Biochemist: An arginine, with a leucine and a phenylalanine elsewhere in the same site, marks our patch on low-density lipoprotein receptor-related protein 3-like isoform X1 from Haliotis.

The target sequence is: MSVYTLMFLFLNMSTWGISDAKTPETFSMETNCDQTLSFSDSMILTGSNLSSSCNMGVATDGDALGLLINIASFNLPPECNTTLEIVHPHGPRISGKLCGTRLSTKVFNASVPAIKLQYHSDTPDTDATFNIILTSLKRGPIGSCFDDAFRCSNNFCIANTLVCNGVDECADNSDETRGCDISQSARLSSMPVFTAVVTLLAFMSSSFGGHP

The starting 64-residue minibinder is: EIEKIIEKFKKKKEFSYEELEKYFDIFKKAKKENGKMSKEAEKVYYEVLRQILDYEYEEGLKKQ

A model of the two together, with the target as the first chain:
């Protein structure tokens, strides 16, 4: 087998979906006021240095059934003079007005391909920050996910390229724990697993490697 | 096309999975071509998505 044939097969394996996990693109809400952002599989929306009012939309494309919304961090003043709200374009509220630093509910889902985010503050708030993970919900026939998507432990289907990318797109962390390649995700959190595997191999070598 | 689907949703509230898949494809195509739907059409589209989600995740929810 020639070097060219081996290289060709190696390149083809990469295009067959054996690829590195992809980190979602990050957008700042403060630079996208009055805009509607489009994304495919997932995105991260951050907020800081927001003025007194900022409204934006996000929309997923393709065959998405809806959106999974995971508020990864949230730090707004406790007086609720500064609020963030996630809103259905035509229907009831999704989150209600959120404020403070301790949310009773951090994860929301919506059976719609688009949402709006509404930020309002009675006074400028230089300390207001948040980080929101938005993930497209894929079609998921009973018992499996469509198009080789990943099935979260909470039964939602997300793009397989999001698995083990260091971001909790499933909102239950199952995309960062189940079937993850230790070398690609959270090296510090994989240290105990690596140590256990090395210890097990050394132990097995002691057991079999006596005087045969 | 969409107007026919809206009229069907005025007459009954639940549809088969096959019917819903067909409607989903029609709405996707229309959204891609026009970029916008009427408020009435979008409400029907969201109900299509909700019913598809119910079918596709129902078995997992029942086993909870």

How do they meet?

Structural biologist: Every structure and binding effect here is computed, not measured. Binder helix 2 faces that arginine, target R139, and target D63, while helix 3 runs across target H90, L65 and F156. Mutations are always in the binder, and the partners we name for them belong to the target.

Biochemist: K28 forms a salt bridge with D63, E42 hydrogen-bonds to H90, and G60 grazes N155. Does binding rise after K28→T, E42→L and G60→S?

Structural biologist: No, it is predicted to fall steeply. No reliable binding geometry emerges, so new contacts are unknown. Losing two polar pairings may be the cause.

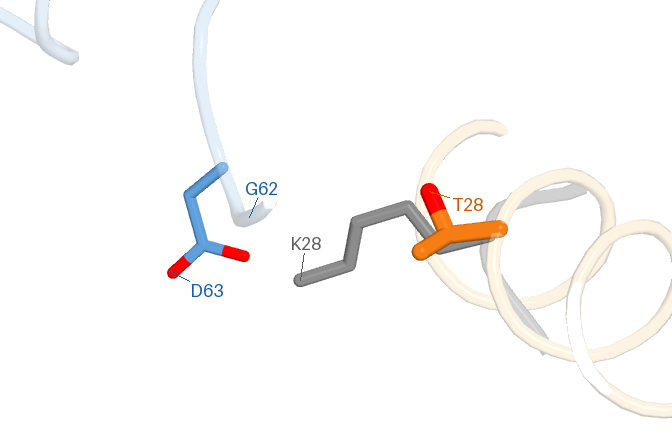
K28→T is overlaid on the earlier pose near target G62 and D63, with the old side chain gray, the new one orange and target residues blue. These views use one predicted model apiece and draw its polar contacts as dashes; only those that persist from model to model count as bonds in the text.

Biochemist: Y17 and E56 both bond to R139, and Y46 rests against H90, V112 and P113. Do Y17→E, Y46→I and E56→Y strengthen the hold?

Structural biologist: No, modelled binding gets weaker, with no clear placement. Removing a salt bridge and a broad ring could each contribute.

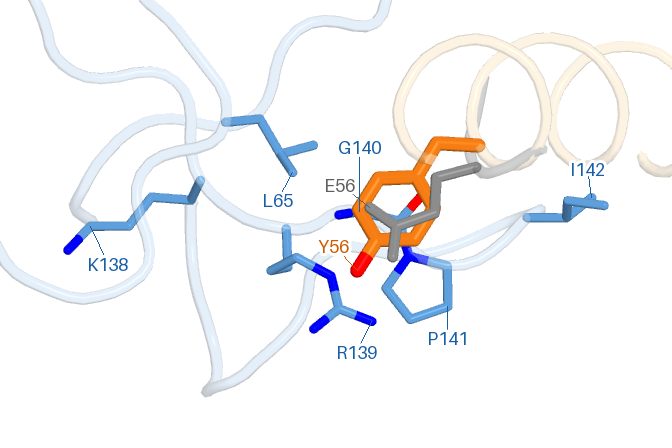
E56→Y is overlaid on the earlier pose near target R139, G140 and P141.

Biochemist: F24 leans on D63, while Y57 contacts F156 and bonds to the K138 and C157 backbones. Gain, loss or no change from F24→K, Y46→P and Y57→L?

Structural biologist: A large predicted loss. Proline probably disrupts helix 3, though its effect isn't isolated.

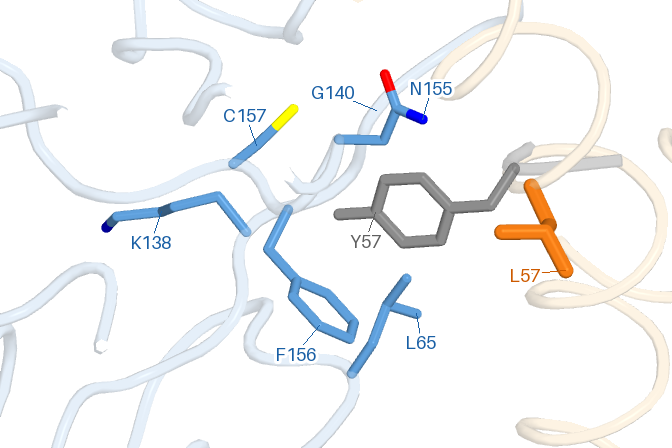
Y57→L is overlaid on the earlier pose near target K138, F156 and C157.

Biochemist: How does F24→A alone, removing the ring beside D63, rank against the running best?

Structural biologist: Below it, in the prediction. The docking is uncertain, but the ring may provide useful packing in this design.

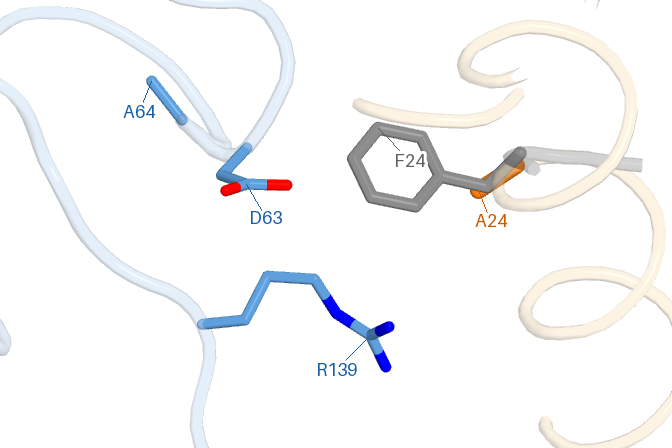
F24→A is shown with target D63, A64 and R139.

Biochemist: L49 touches L65 and shares P113 with Y46, while Y55 brushes I142. Does binding rise after Y46→L, L49→I and Y55→F?

Structural biologist: No, computed binding falls. All the replacements are hydrophobic, so shape or the tyrosine hydroxyls may matter.

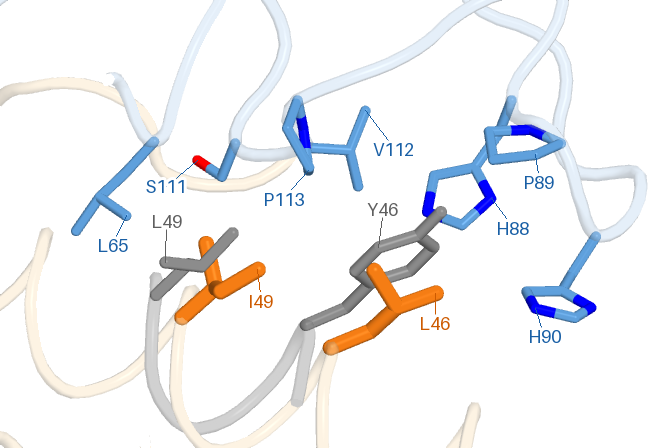
Y46→L and L49→I are shown with target L65, H90 and P113.

Biochemist: F24 and K28 meet D63, and K39 lies against H90. Do F24→M, K28→L and K39→Y tighten the grip?

Structural biologist: No, it is expected to weaken. Perhaps nothing compensates for the lost salt bridge, but there is no dependable geometry to check.

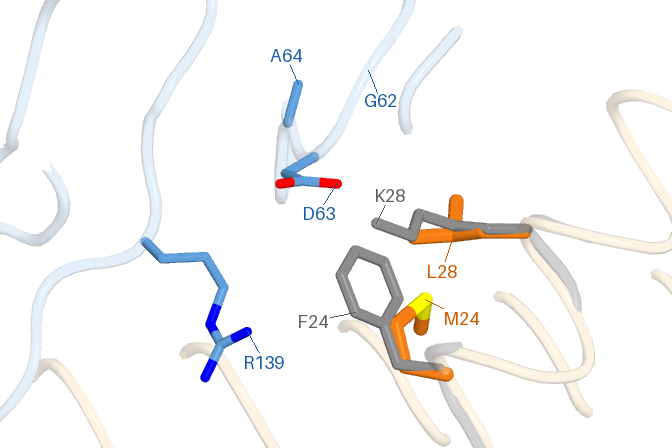
K28→L and F24→M are overlaid on the earlier pose near target D63 and R139.

Biochemist: Y17 bonds to R139, F24 touches D63, and Y45 skims P113. Gain, loss or no change from Y17→D, F24→W and Y45→Q?

Structural biologist: A predicted loss. Three aromatic positions change together, and the contacts can't say which matters.

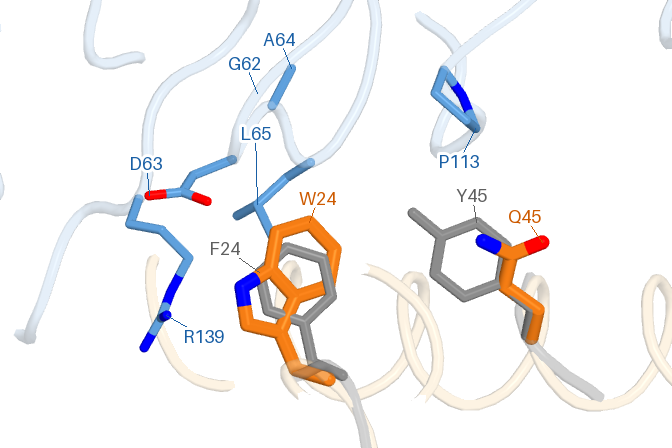
F24→W and Y45→Q are overlaid on the earlier pose near target D63 and P113.

Biochemist: Y17→Q, Y46→V and Y57→W replace the tyrosines at R139, P113 and F156, respectively. Where does this candidate rank?

Structural biologist: Far below the running best, as modelled. Valine may cover too little surface, or tryptophan may crowd its neighbours.

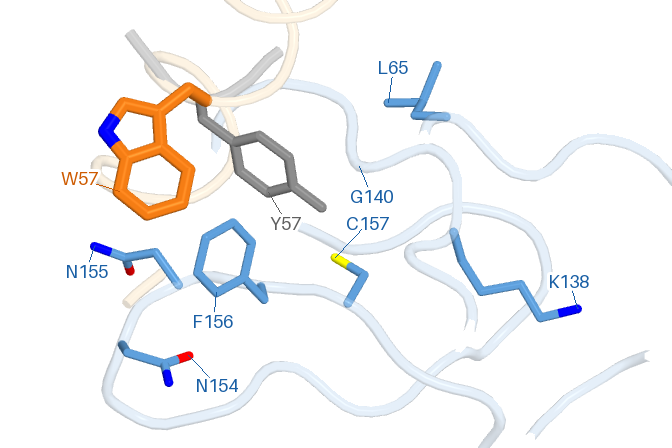
Y57→W is overlaid on the earlier pose near target N155, F156 and C157.

Biochemist: K28 pairs with D63, and K39 and Y46 share H90. Does binding rise after K28→G, K39→R and Y46→H?

Structural biologist: No, predicted binding falls. Glycine may loosen helix 2, and histidine offers a smaller, more polar ring.

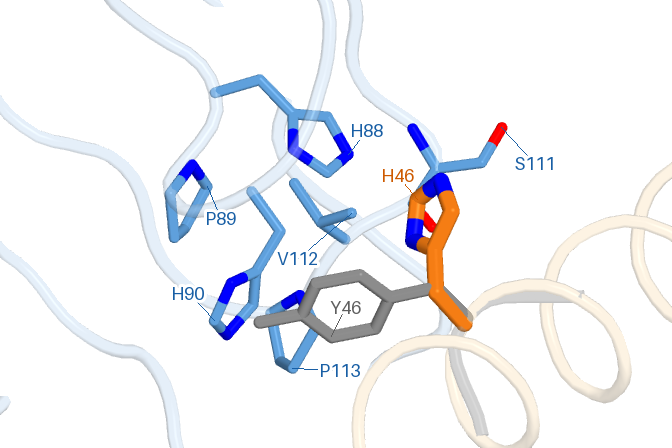
Y46→H is overlaid on the earlier pose near target H90, V112 and P113.

Biochemist: E42 meets H90, I52 covers L65, and Y57 touches F156. Do E42→S, I52→D and Y57→L strengthen binding?

Structural biologist: No, it weakens in the prediction. Putting a charge against hydrophobic L65 is one plausible cost.

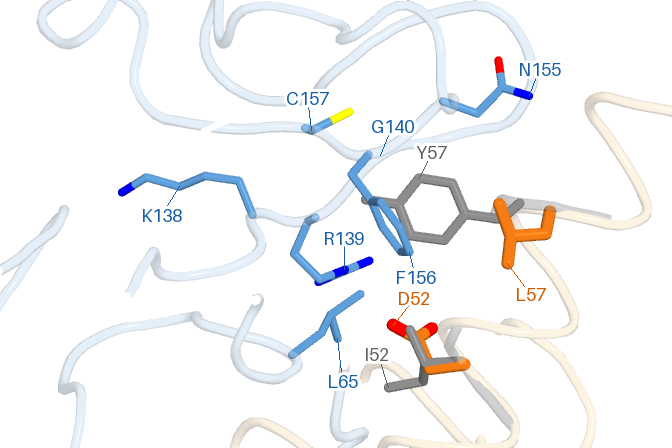
Y57→L and I52→D are overlaid on the earlier pose near target L65 and F156.

Biochemist: E42 bonds to H90, L49 sits against L65 and P113, and E59 against I142. Gain, loss or no change from E42→H, L49→M and E59→D?

Structural biologist: A computed loss, with no trustworthy contacts to explain it. The starting design remains the running best.

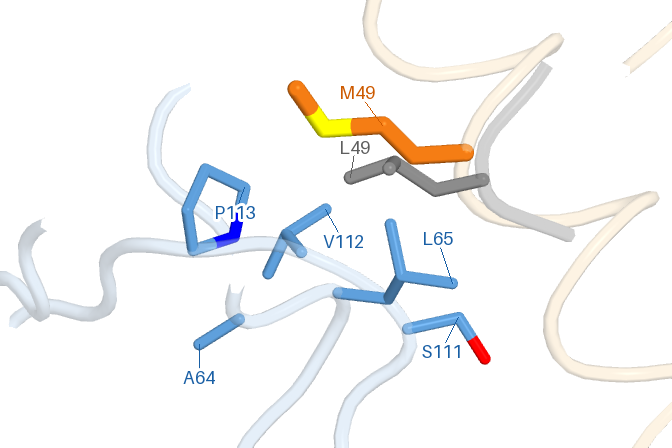
L49→M is shown with target L65, S111 and P113.

Biochemist: F24→A and K28→I change the residues on D63, and Y57→Q removes the ring on F156 and C157. How does that rank?

Structural biologist: Far above the running best in predicted binding, so all three carry forward. The binder shifts. Q57 bonds to the N154 and N155 backbones and touches F156, I28 rests on D63, and A24 grazes R139. Binder D25 gains a salt bridge to R139 as E56 loses its own, Y17 trades R139 for the G140 backbone and I142, and L49 leaves P113.

Since F24→A alone does worse, the benefit probably comes from the other mutations or from the combination allowing this new fit.

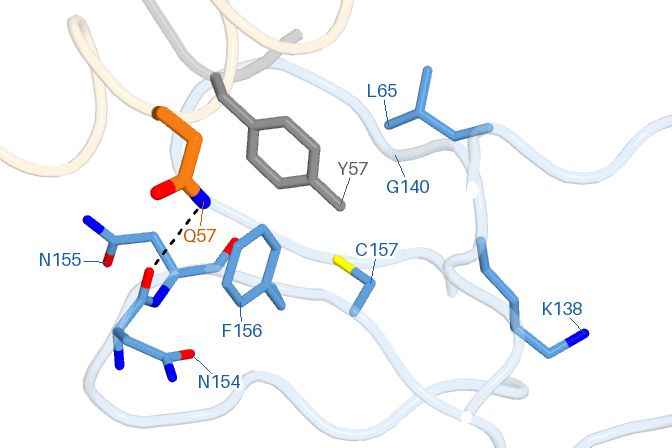
Y57→Q is shown with target N154, N155 and F156.

Biochemist: Now A24 is near R139, L49 touches L65 and S111, and binder Q64 has no steady partner. Does binding rise after A24→E, L49→V and Q64→H?

Structural biologist: No, it is predicted to fall sharply, with no settled placement. Valine may be too short, or glutamate may crowd the acids around R139.

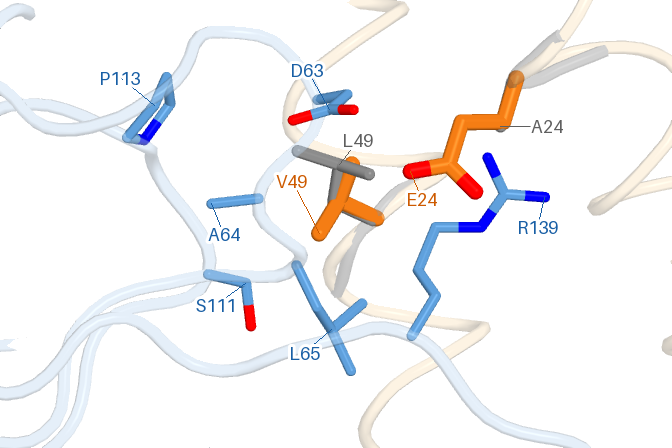
L49→V and A24→E are overlaid on the earlier pose near target L65, S111 and R139.

Biochemist: Y17 and E56 bond to the G140 backbone, while E59 lacks a lasting contact. Do Y17→M, E56→L and E59→V strengthen the hold?

Structural biologist: No, modelled binding gets much weaker, plausibly because nonpolar side chains cannot keep those hydrogen bonds.

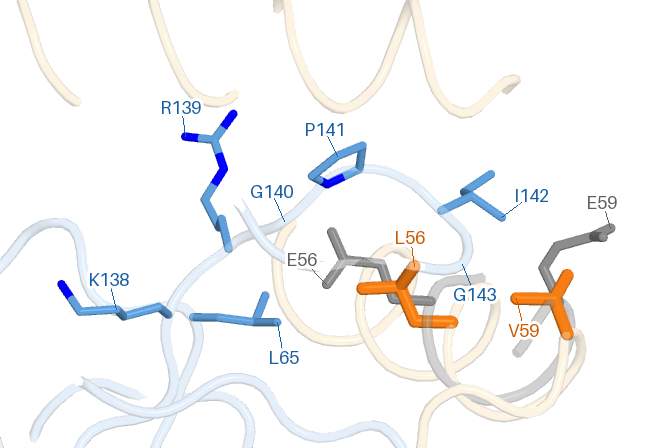
E56→L and E59→V are overlaid on the earlier pose near target G140, P141 and I142.

Biochemist: L53 nestles against L65 and F156. Gain, loss or no change from L53→P?

Structural biologist: A large predicted loss. Proline lacks the backbone hydrogen that a helix needs, so it likely distorts helix 3 while also removing hydrophobic packing.

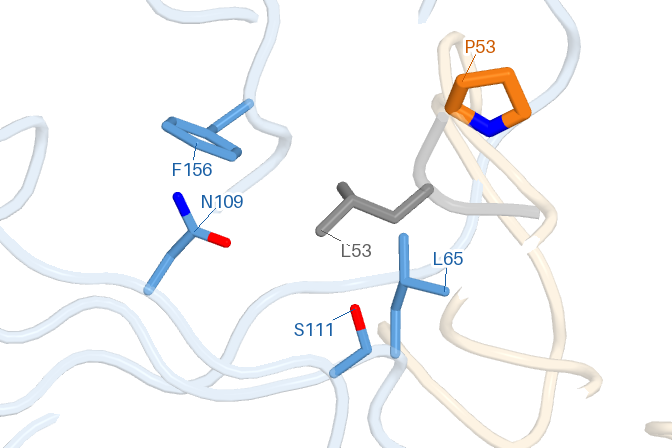
L53→P is overlaid on the earlier pose near target L65 and F156.

Biochemist: E21 pairs with R139, Y46 touches H88, H90, V112 and P113, and Q57 bonds to N154 and N155. Where does a candidate with E21→L, Y46→F and Q57→Y rank?

Structural biologist: Far below the running best, by prediction. A salt bridge and a hydroxyl go, and tyrosine at 57 may not suit the shifted binder. Any of these could contribute.

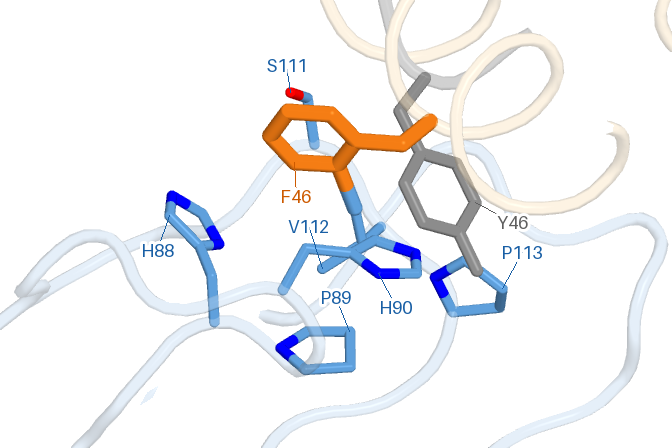
Y46→F is shown with target H88, H90, V112 and P113.

Biochemist: E56 lies against G140 and bonds to its backbone. Does binding rise after E56→K?

Structural biologist: Yes, predicted binding rises, and the mutation is kept. K56 bonds to the P141, S144 and N155 backbones and lies along I142. Its long, positively charged side chain probably suits the carbonyl oxygens there. Elsewhere, binder K32 gains a salt bridge to D63, Y17 reaches P141 and L53 reaches N109, while E42 and K43 release H90.

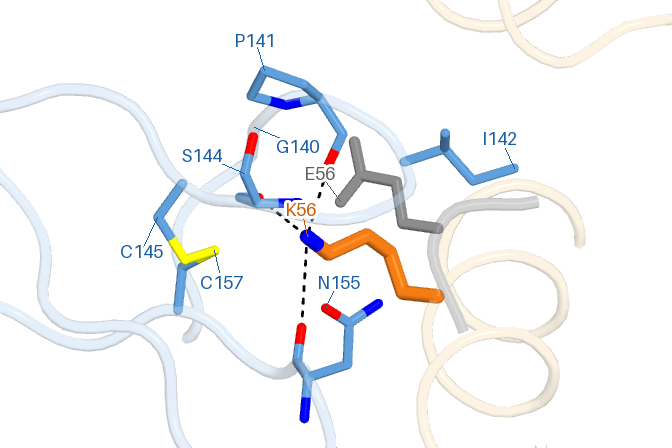
E56→K is shown with target P141, I142, S144 and N155.

Biochemist: Q57 now simply rests against F156. Does Q57→R strengthen the hold?

Structural biologist: No, computed binding stays roughly where it was, so Q57 remains. Arginine also rests on F156, and K56 adds a bond to the I142 backbone. Either long polar side chain seems to supply similar packing.

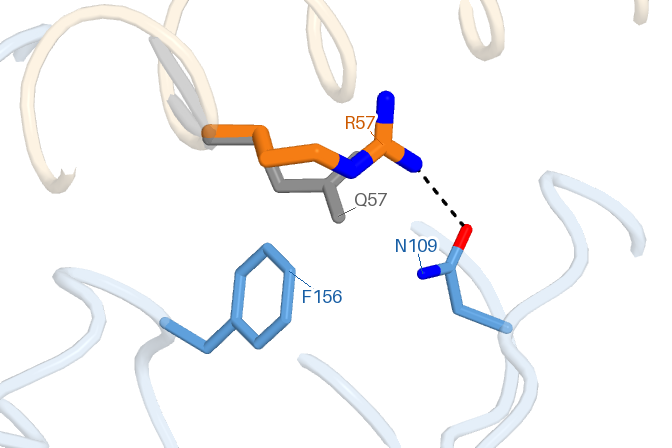
Q57→R is shown with target N109 and F156.

Biochemist: Which design is best overall?

Structural biologist: The one carrying F24→A, K28→I, E56→K and Y57→Q. It is predicted to bind far better than the start, with a confidently modelled interface.

Its sequence is: EIEKIIEKFKKKKEFSYEELEKYADIFIKAKKENGKMSKEAEKVYYEVLRQILDYKQEEGLKKQ

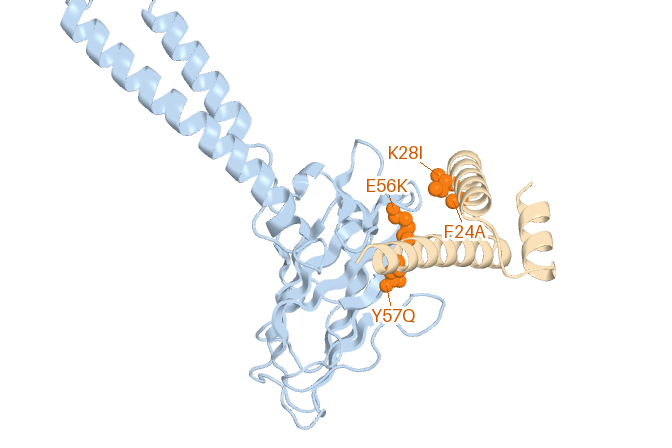
The whole final complex shows the target in pale blue and the binder in pale orange, with side chains that differ from the start as orange spheres.

Biochemist: What does this target want from a binder?

Structural biologist: The predictions favor a hydrophobic centre, with binder L49, I52 and L53 covering target L65, and the ring of binder Y46 against target H88 and V112. On helix 2, they favor the acids E21 and D25 facing target R139, I28 and K32 at target D63, and Y17 bonding to the target's G140 backbone. Toward the end of helix 3, they favor lysine at 56 to reach the target's backbone carbonyls, and glutamine or arginine at 57 against target F156.

They argue against proline in helix 3 and, more tentatively, against placing charge on target L65 or stripping polar partners from target R139 and G140. Most of these positions change only in groups, if at all, so the clearest predicted preferences are lysine over glutamate at 56 and leucine over proline at 53.